# Side-chain swaps in a minibinder against a polyketide cyclase

Our target was a polyketide cyclase from Mycobacteriaceae.

Target sequence: MATATEEVVINVPVDRVYAQVADVTQMGRWSPENTGATIRDGGIVGVGTVFDGRNLRGRLRWTTRCEVIAADVNECFAFKVRAIGWDRPFLRFPIATWTYRFRPIDEATTAVSETWAVGPWPRPVVDAVNHWSANGLTGAEIQSRNLAITLRNLKQRLEADD

Starting binder: SEIDDLIARLEALQEELKDNENPDLILAKELVDDLYLSAKELKEMKEEAGEGEQEEEKKDAKGPISFMKLVVSALEKFVKEANQ

Predicted complex (target, then binder):
């Protein structure tokens, strides 16, 4: 079962860091692969919110459908990728969960971790997916790099705006 | 076609699992049902685009059909082992 975690310290108060992360429409500002996201049906982001992501890696474009599974203000924000596709996310498969955790260090400084985890899946399915991803960067290697880039961009952007 | 073969394998798994009360197969049932719906939708997409192969599928050696075939093979093994 593949997982990766990265952490960063951002010199911005926790309520501002959480609010920016929880606004999924802003994901393209920090993610190296996401170019934007659209909330299906509109409205305020909370548990159960479904949003579609648009993604790019080199010349490869793909879409994802995601569901928010945690929105604990200033503590935890998480979503699960439930489908993937080209022009639309037609392939239903519980791919991975992305979890942000926030911890105030002081009134002006926040520790943020971002964790990616696959599944859960039956073990032979885990083996099959790992084999499928082996023709390039492993899922964990790619995701660990993406997490680090995302958190660095988040830090840089939020600190510049503060 | 590859899509028709994949749908038939998923239907066979659904049939094998529908009366199976082994709690260890709950995730397998869910995955099979999700992949079945995905394969049906992919078939509809190809029919709407005509009888030619879809360009997305040909551009990616690890496209949706390849992914689904690997996972279905894994599920077939998992279900077979659980029935022993």
């Amino acid at each position: 079962m593949a997982t990766a975690t990265e952490e960063v310290v951002i010199n911005v108060p926790v309520d501002r860091v959480y609010a920016q992360v929880a606004d999924v429409t802003q994901m393209g500002r920090w993610s190296p692969e996401n170019t934007g996201a659209t909330i299906r049906d509109g409205g305020i982001v909370g548990v159960g919110t479904v949003f579609d992501g648009r993604n790019l890696r080199g010349r490869l474009r793909w879409t994802t459908r995601c569901e928010v599974i945690a929105a604990d203000v200033n503590e935890c924000f998480a979503f699960k990728v439930r489908a993937i596709g080209w022009d639309r996310p037609f392939l239903r498969f519980p791919i991975a969960t992305w979890t942000y955790r926030f911890r105030p260090i002081d009134e002006a400084t926040t520790a943020v971790s971002e964790t990616w985890a696959v599944g859960p899946w039956p073990r032979p399915v885990v083996d099959a997916v790992n084999h499928w991803s082996a023709n390039g960067l492993t899922g964990a290697e790619i995701q660990s790099r993406n997490l680090a880039i995302t958190l660095r961009n988040l830090k840089q952007r939020l600190e510049a705006d503060d | 076609s590859e899509i028709d073969d994949l749908i038939a394998r998923l239907e066979a798994l659904q049939e094998e699992l529908k009366d199976n009360e082994n709690p260890d197969l709950i995730l397998a049932k869910e995955l099979v049902d999700d992949l079945y719906l995905s394969a049906k939708e992919l078939k509809e997409m190809k029919e709407e685009a005509g009888e030619g192969e879809q360009e997305e599928e040909k551009k990616d050696a690890k496209g949706p059909i390849s992914f689904m075939k690997l996972v279905v093979s894994a599920l077939e093994k998992f279900v077979k082992e659980a029935n022993q």

Every structure and outcome here reflects a computer model's view of the interface, and none was measured at the bench.

## V71F

We began with V71F, in the binder's third helix, and predicted affinity decreased sharply. Valine had rested against the target's F93 and V125, but with phenylalanine the binder could no longer be placed reliably. The ring was probably too large for that space. The starting sequence remained our working design, the one to build on and compare against.

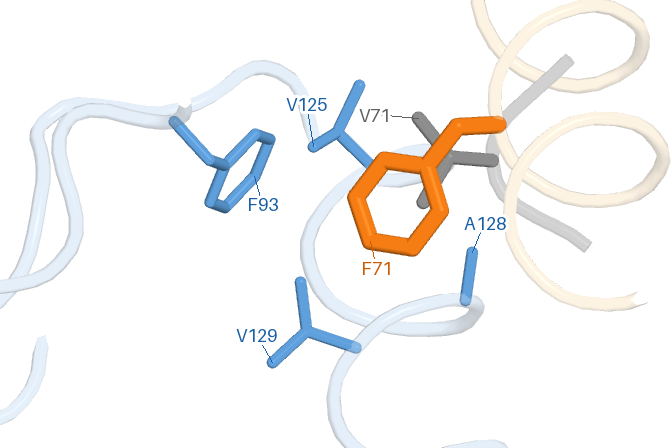
V71F beside target F93, V125, A128 and V129, with the old side chain in gray, the new one in orange and target residues in blue. Here and below, any dashes link polar atoms that lie close in one sampled model; the text follows the consensus of the predictions, so the two can differ.

## L35T and L37V

Next came L35T and L37V in helix 2, and predicted affinity decreased. Binder L35 had only grazed target L91, R92 and F93, and threonine made no lasting contact, while position 37 stayed against R92. Farther off, binder L31 lost target P122 and binder V71 lost target V125. Two beta-branched residues, less comfortable in a helix than leucine, may have shifted the fit.

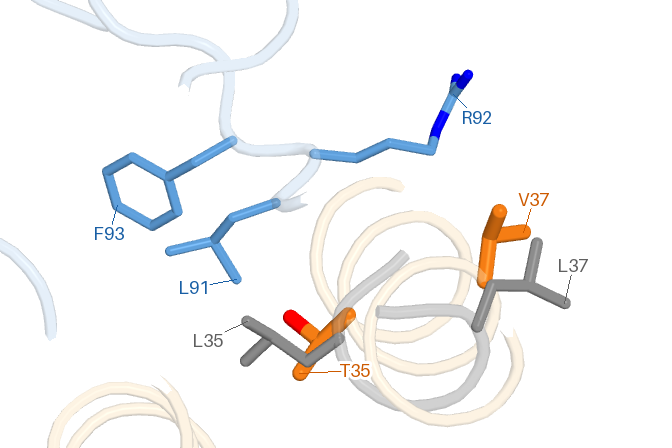
L35T and L37V with target L91, R92 and F93.

## E41V and M45Q

Swapping in E41V and M45Q, farther along helix 2, left predicted affinity about the same. Both original residues had lain against target R88 and F90, and E41 had formed a salt bridge with R88. Their replacements made only glancing contact. However, binder D34 gained a salt bridge to target R92, and binder S66 a hydrogen bond to target W132, which perhaps offset the loss. The pair was not kept.

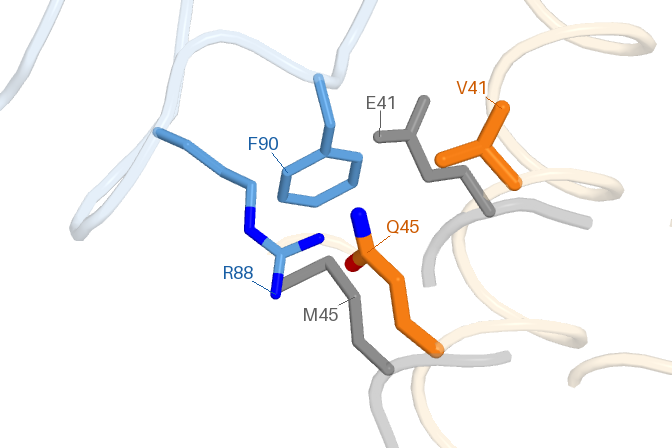
E41V and M45Q near target R88 and F90.

## S38I and G63M

With S38I in helix 2 and G63M in helix 3, predicted affinity decreased steeply. Binder S38 had touched target L91 and hydrogen-bonded to the backbone of R92, whereas G63 had no regular partner. No dependable bound structure emerged for this design. Isoleucine adds bulk and lacks serine's hydroxyl, which made it a plausible cause, though we could not separate the two swaps.

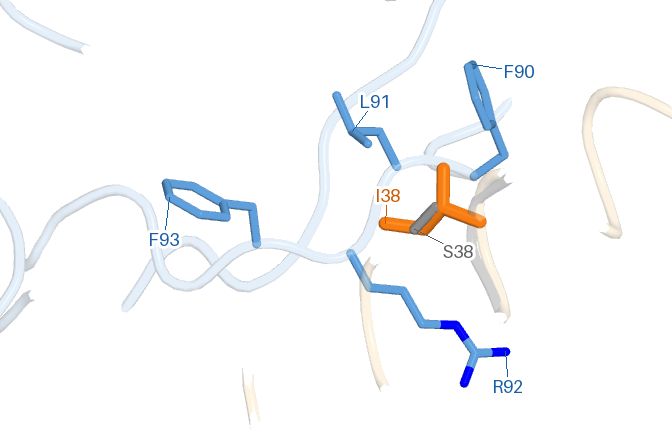
S38I laid onto the earlier design's pose, among target F90, L91, R92 and F93.

## E56D and F67N

The helix 3 swaps E56D and F67N brought a decrease in predicted affinity. Binder E56 had made no sustained contact, but F67 had leaned on two target aromatics, F93 and W132. After the swaps, the binder's placement was uncertain. A small polar amide was probably a poor substitute for a ring on this hydrophobic surface.

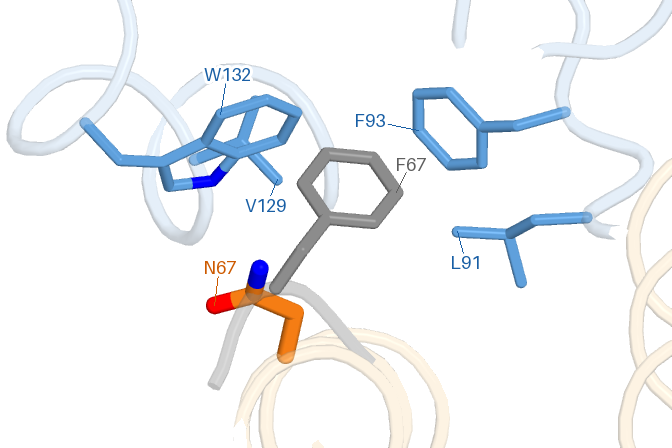
F67N with target L91, F93, V129 and W132.

## D34N and F67Y

When D34N in helix 2 was paired with F67Y, predicted affinity decreased greatly. Binder D34 had sat against target R92, and asparagine removed its complementary charge. Tyrosine kept the ring at 67 but added a hydroxyl, which may have been hard to bury beside target F93 and W132. Without a trustworthy complex to inspect, either explanation remained possible.

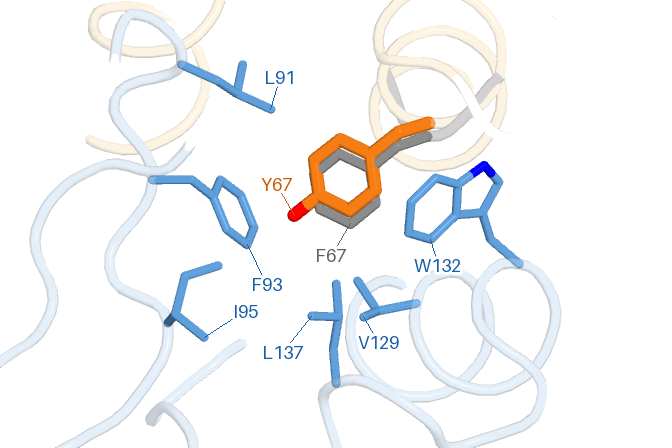
F67Y among target L91, F93, I95, V129, W132 and L137.

## D34L and F67I

At the same two positions, D34L and F67I decreased predicted affinity. Here we could follow the contacts: binder L34 still met target R92, while I67 retained W132 but no longer reached F93. That suggested hydrophobicity was not enough at 67 without the ring's reach, although losing the charge at 34 could also have mattered.

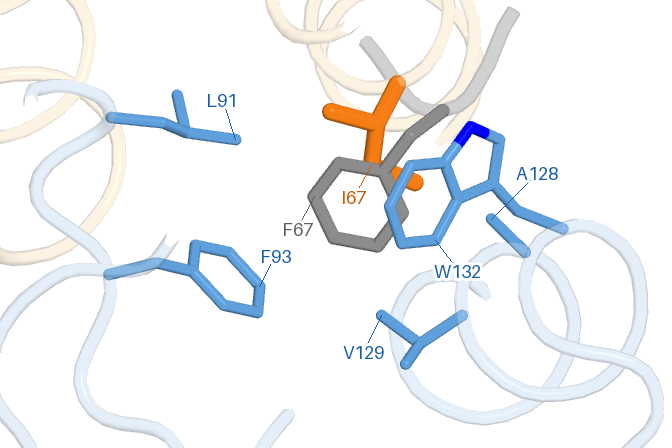
F67I beside target L91, F93, A128, V129 and W132.

## K62L

The single swap K62L, in helix 3, left predicted affinity essentially unchanged. Lysine had only brushed target W132, and leucine did likewise. This position apparently sat too near the edge of the interface for a hydrophobic side chain to help, and the working design kept its lysine.

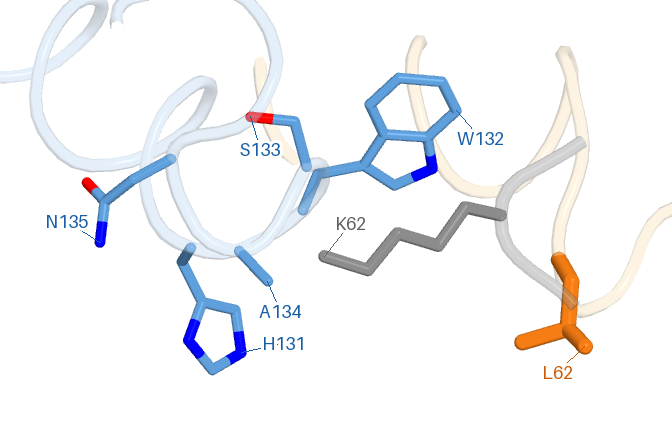
K62L near target H131, W132, S133, A134 and N135.

## S38W

Back in helix 2, S38W on its own decreased predicted affinity. Tryptophan kept the contact with target L91, reached W86 and P89, and hydrogen-bonded to the backbone of P89 in place of R92. But look at what happened around it: binder L31 lost target P94 and P122, and binder E41 lost target F90. The big ring seemed to win its own contacts by displacing those of its neighbors.

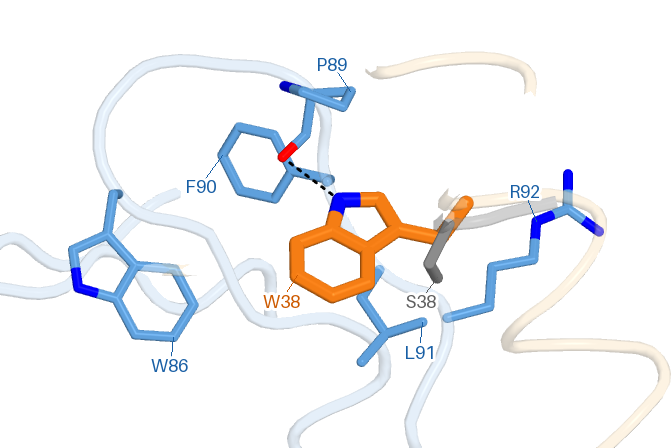
S38W with target W86, P89, F90, L91 and R92.

## F67D

F67D, made alone, produced a large decrease in predicted affinity. The ring that had met target F93 and W132 was gone, and no convincing binding arrangement remained. Burying a carboxylate among hydrophobic residues is costly, which likely compounded the loss. With no accompanying swap, this design showed that position 67 mattered in itself.

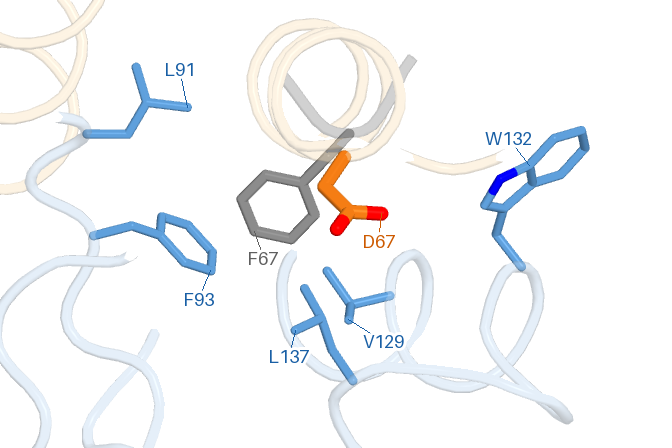
F67D among target L91, F93, V129, W132 and L137.

## S38M and L42Y

For S38M with L42Y, both in helix 2, predicted affinity decreased markedly. Serine had bonded to the backbone of target R92 and leucine had rested on F90; their replacements left the binding mode unresolved. Two larger side chains may have crowded that target loop. Size at 38 could not be the whole story, though, since the still bulkier tryptophan had cost less.

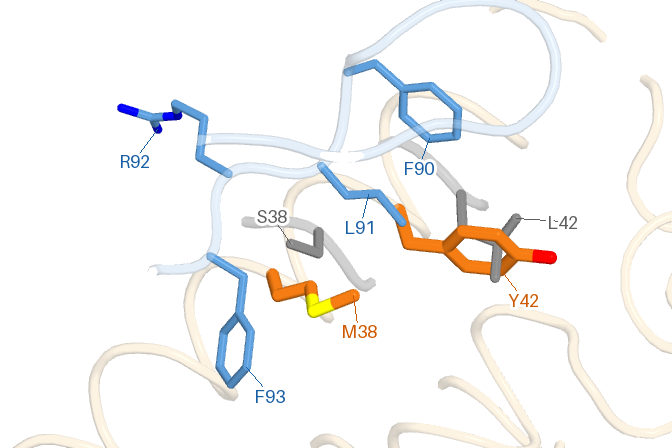
S38M and L42Y beside target F90, L91, R92 and F93.

## D60K

D60K reversed a charge in helix 3, and predicted affinity increased. Both aspartate and lysine lay against target W86, so the contacts did not explain the gain. Lysine's long chain and positive tip can suit a tryptophan ring, and the target's neighboring D87 might also have favored the new charge, but that was conjecture. This became the working design.

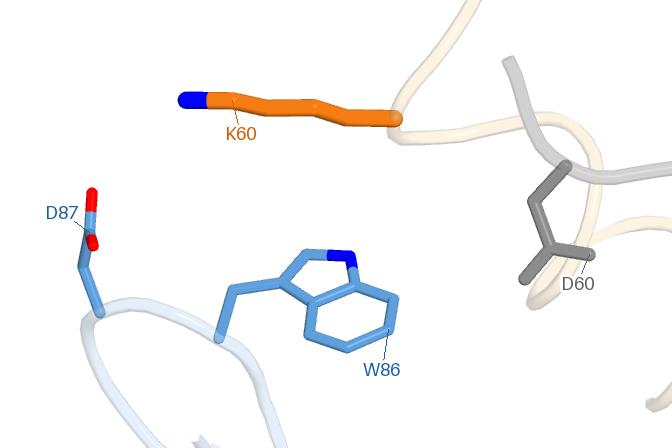
D60K near target W86 and D87, with the old binder laid onto the new pose.

## L42I and L70V

Adding L42I in helix 2 and L70V in helix 3 increased predicted affinity. The partners stayed the same: target F90 for position 42, and target A128 and W132 for position 70. A subtle improvement in hydrophobic fit was possible, but the contacts offered no clear reason, and neither swap could be credited separately. Both joined D60K in the working design.

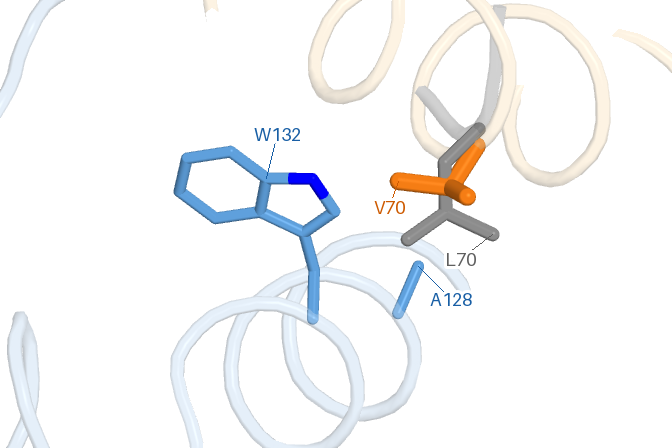
L70V against target A128 and W132.

## E57F and F78Q

With E57F and F78Q, both in helix 3, predicted affinity stayed roughly level. Where glutamate had lacked a consistent partner, F57 reached target W86, as did binder M45. Q78 still met target P122 and P124, though a polar amide probably suited those prolines less well than a ring. Binder L27 also lost target P120, and a backbone hydrogen bond from binder K60 to target W86 disappeared. Gains and losses may have canceled, and the working design stayed as it was.

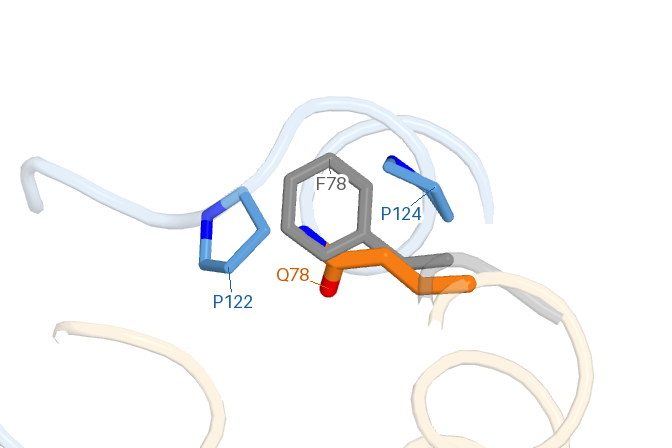
F78Q beside target P122 and P124.

## I42L and E57F

Combining I42L, which restored the starting leucine, with E57F gave an increase in predicted affinity. Binder L42 touched target W86 as well as F90, and binder F57 and M45 also gathered around W86. Binder S38 gained a hydrogen bond to the backbone of target F90, and binder E48 a salt bridge to target R88, although K60's backbone bond to W86 was lost. Enclosing the tryptophan while keeping F78 plausibly helped, but the credit belonged to the pair. Both swaps were carried forward.

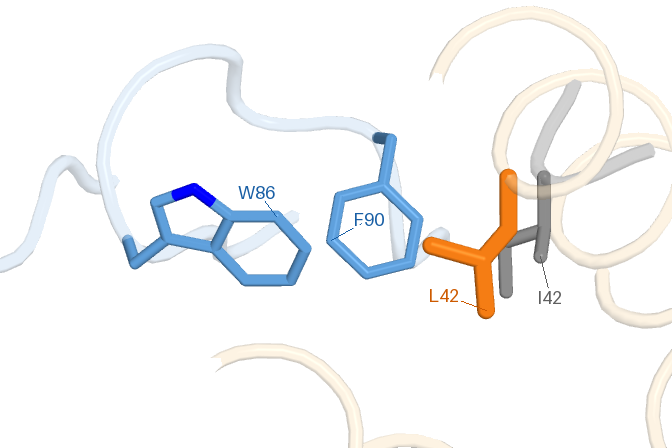
I42L with target W86 and F90.

## L31K

L31K put a charge into helix 2, and predicted affinity decreased. Leucine had nestled among target F93, P94, P122 and V125, whereas lysine touched only W121. The charged side chain apparently turned away from that hydrophobic patch, and the working design kept L31.

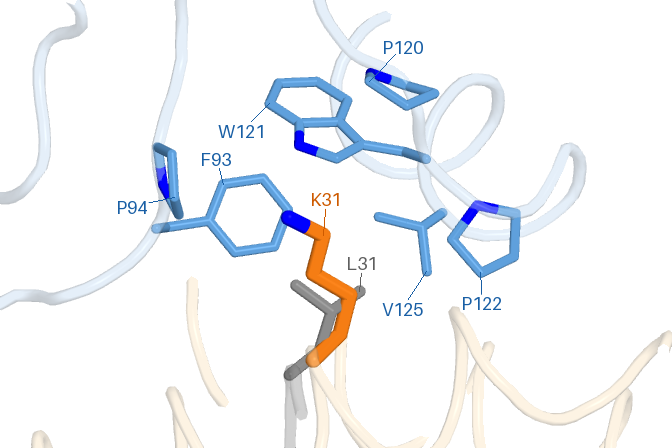
L31K among target F93, P94, P120, W121, P122 and V125.

## E57F, D60K and L70V together

The best design overall was the one produced by I42L and E57F. It differed from the start by E57F, D60K and L70V, its predicted affinity was far higher, and its interface was modelled with confidence.

Final binder: SEIDDLIARLEALQEELKDNENPDLILAKELVDDLYLSAKELKEMKEEAGEGEQEEFKKKAKGPISFMKVVVSALEKFVKEANQ

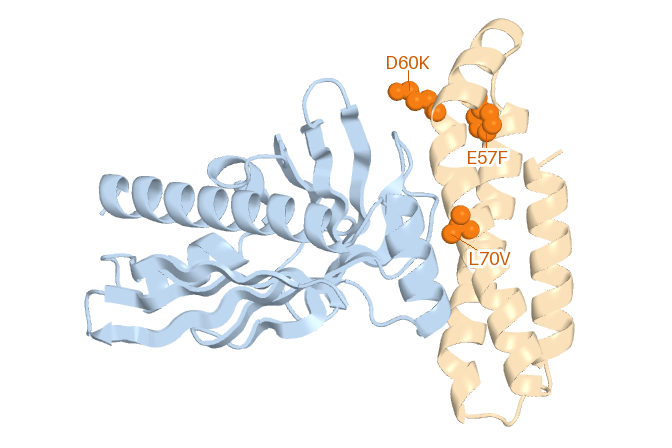
The whole final complex, with the target in pale blue, the binder in pale orange and the side chains that differ from the start as orange spheres.

So what did this target want from a binder? The predictions favored a largely hydrophobic face across helices 2 and 3. At its center, binder F67 met target L91, F93, V129 and W132, while L31 covered F93, P94, P122 and V125. Compact valines at binder positions 70 and 71 suited the target's helix, and binder L27, A74, L75 and F78 extended the surface over the target stretch from W121 to V125.

Along the target loop from W86 to R92, the predictions favored a small serine at binder position 38 to bond with the backbone, and L42, M45, F57 and K60 around the tryptophan. Binder E41 and E48 paired with target R88, although E41 and M45 could be replaced together with little predicted effect in the starting design.

The things to avoid, on these predictions, were charge at 31 or 67, a bulky ring at 71 and a large side chain at 38. Every design that gave up the binder's F67 or S38, alone or alongside another swap, had lower predicted affinity.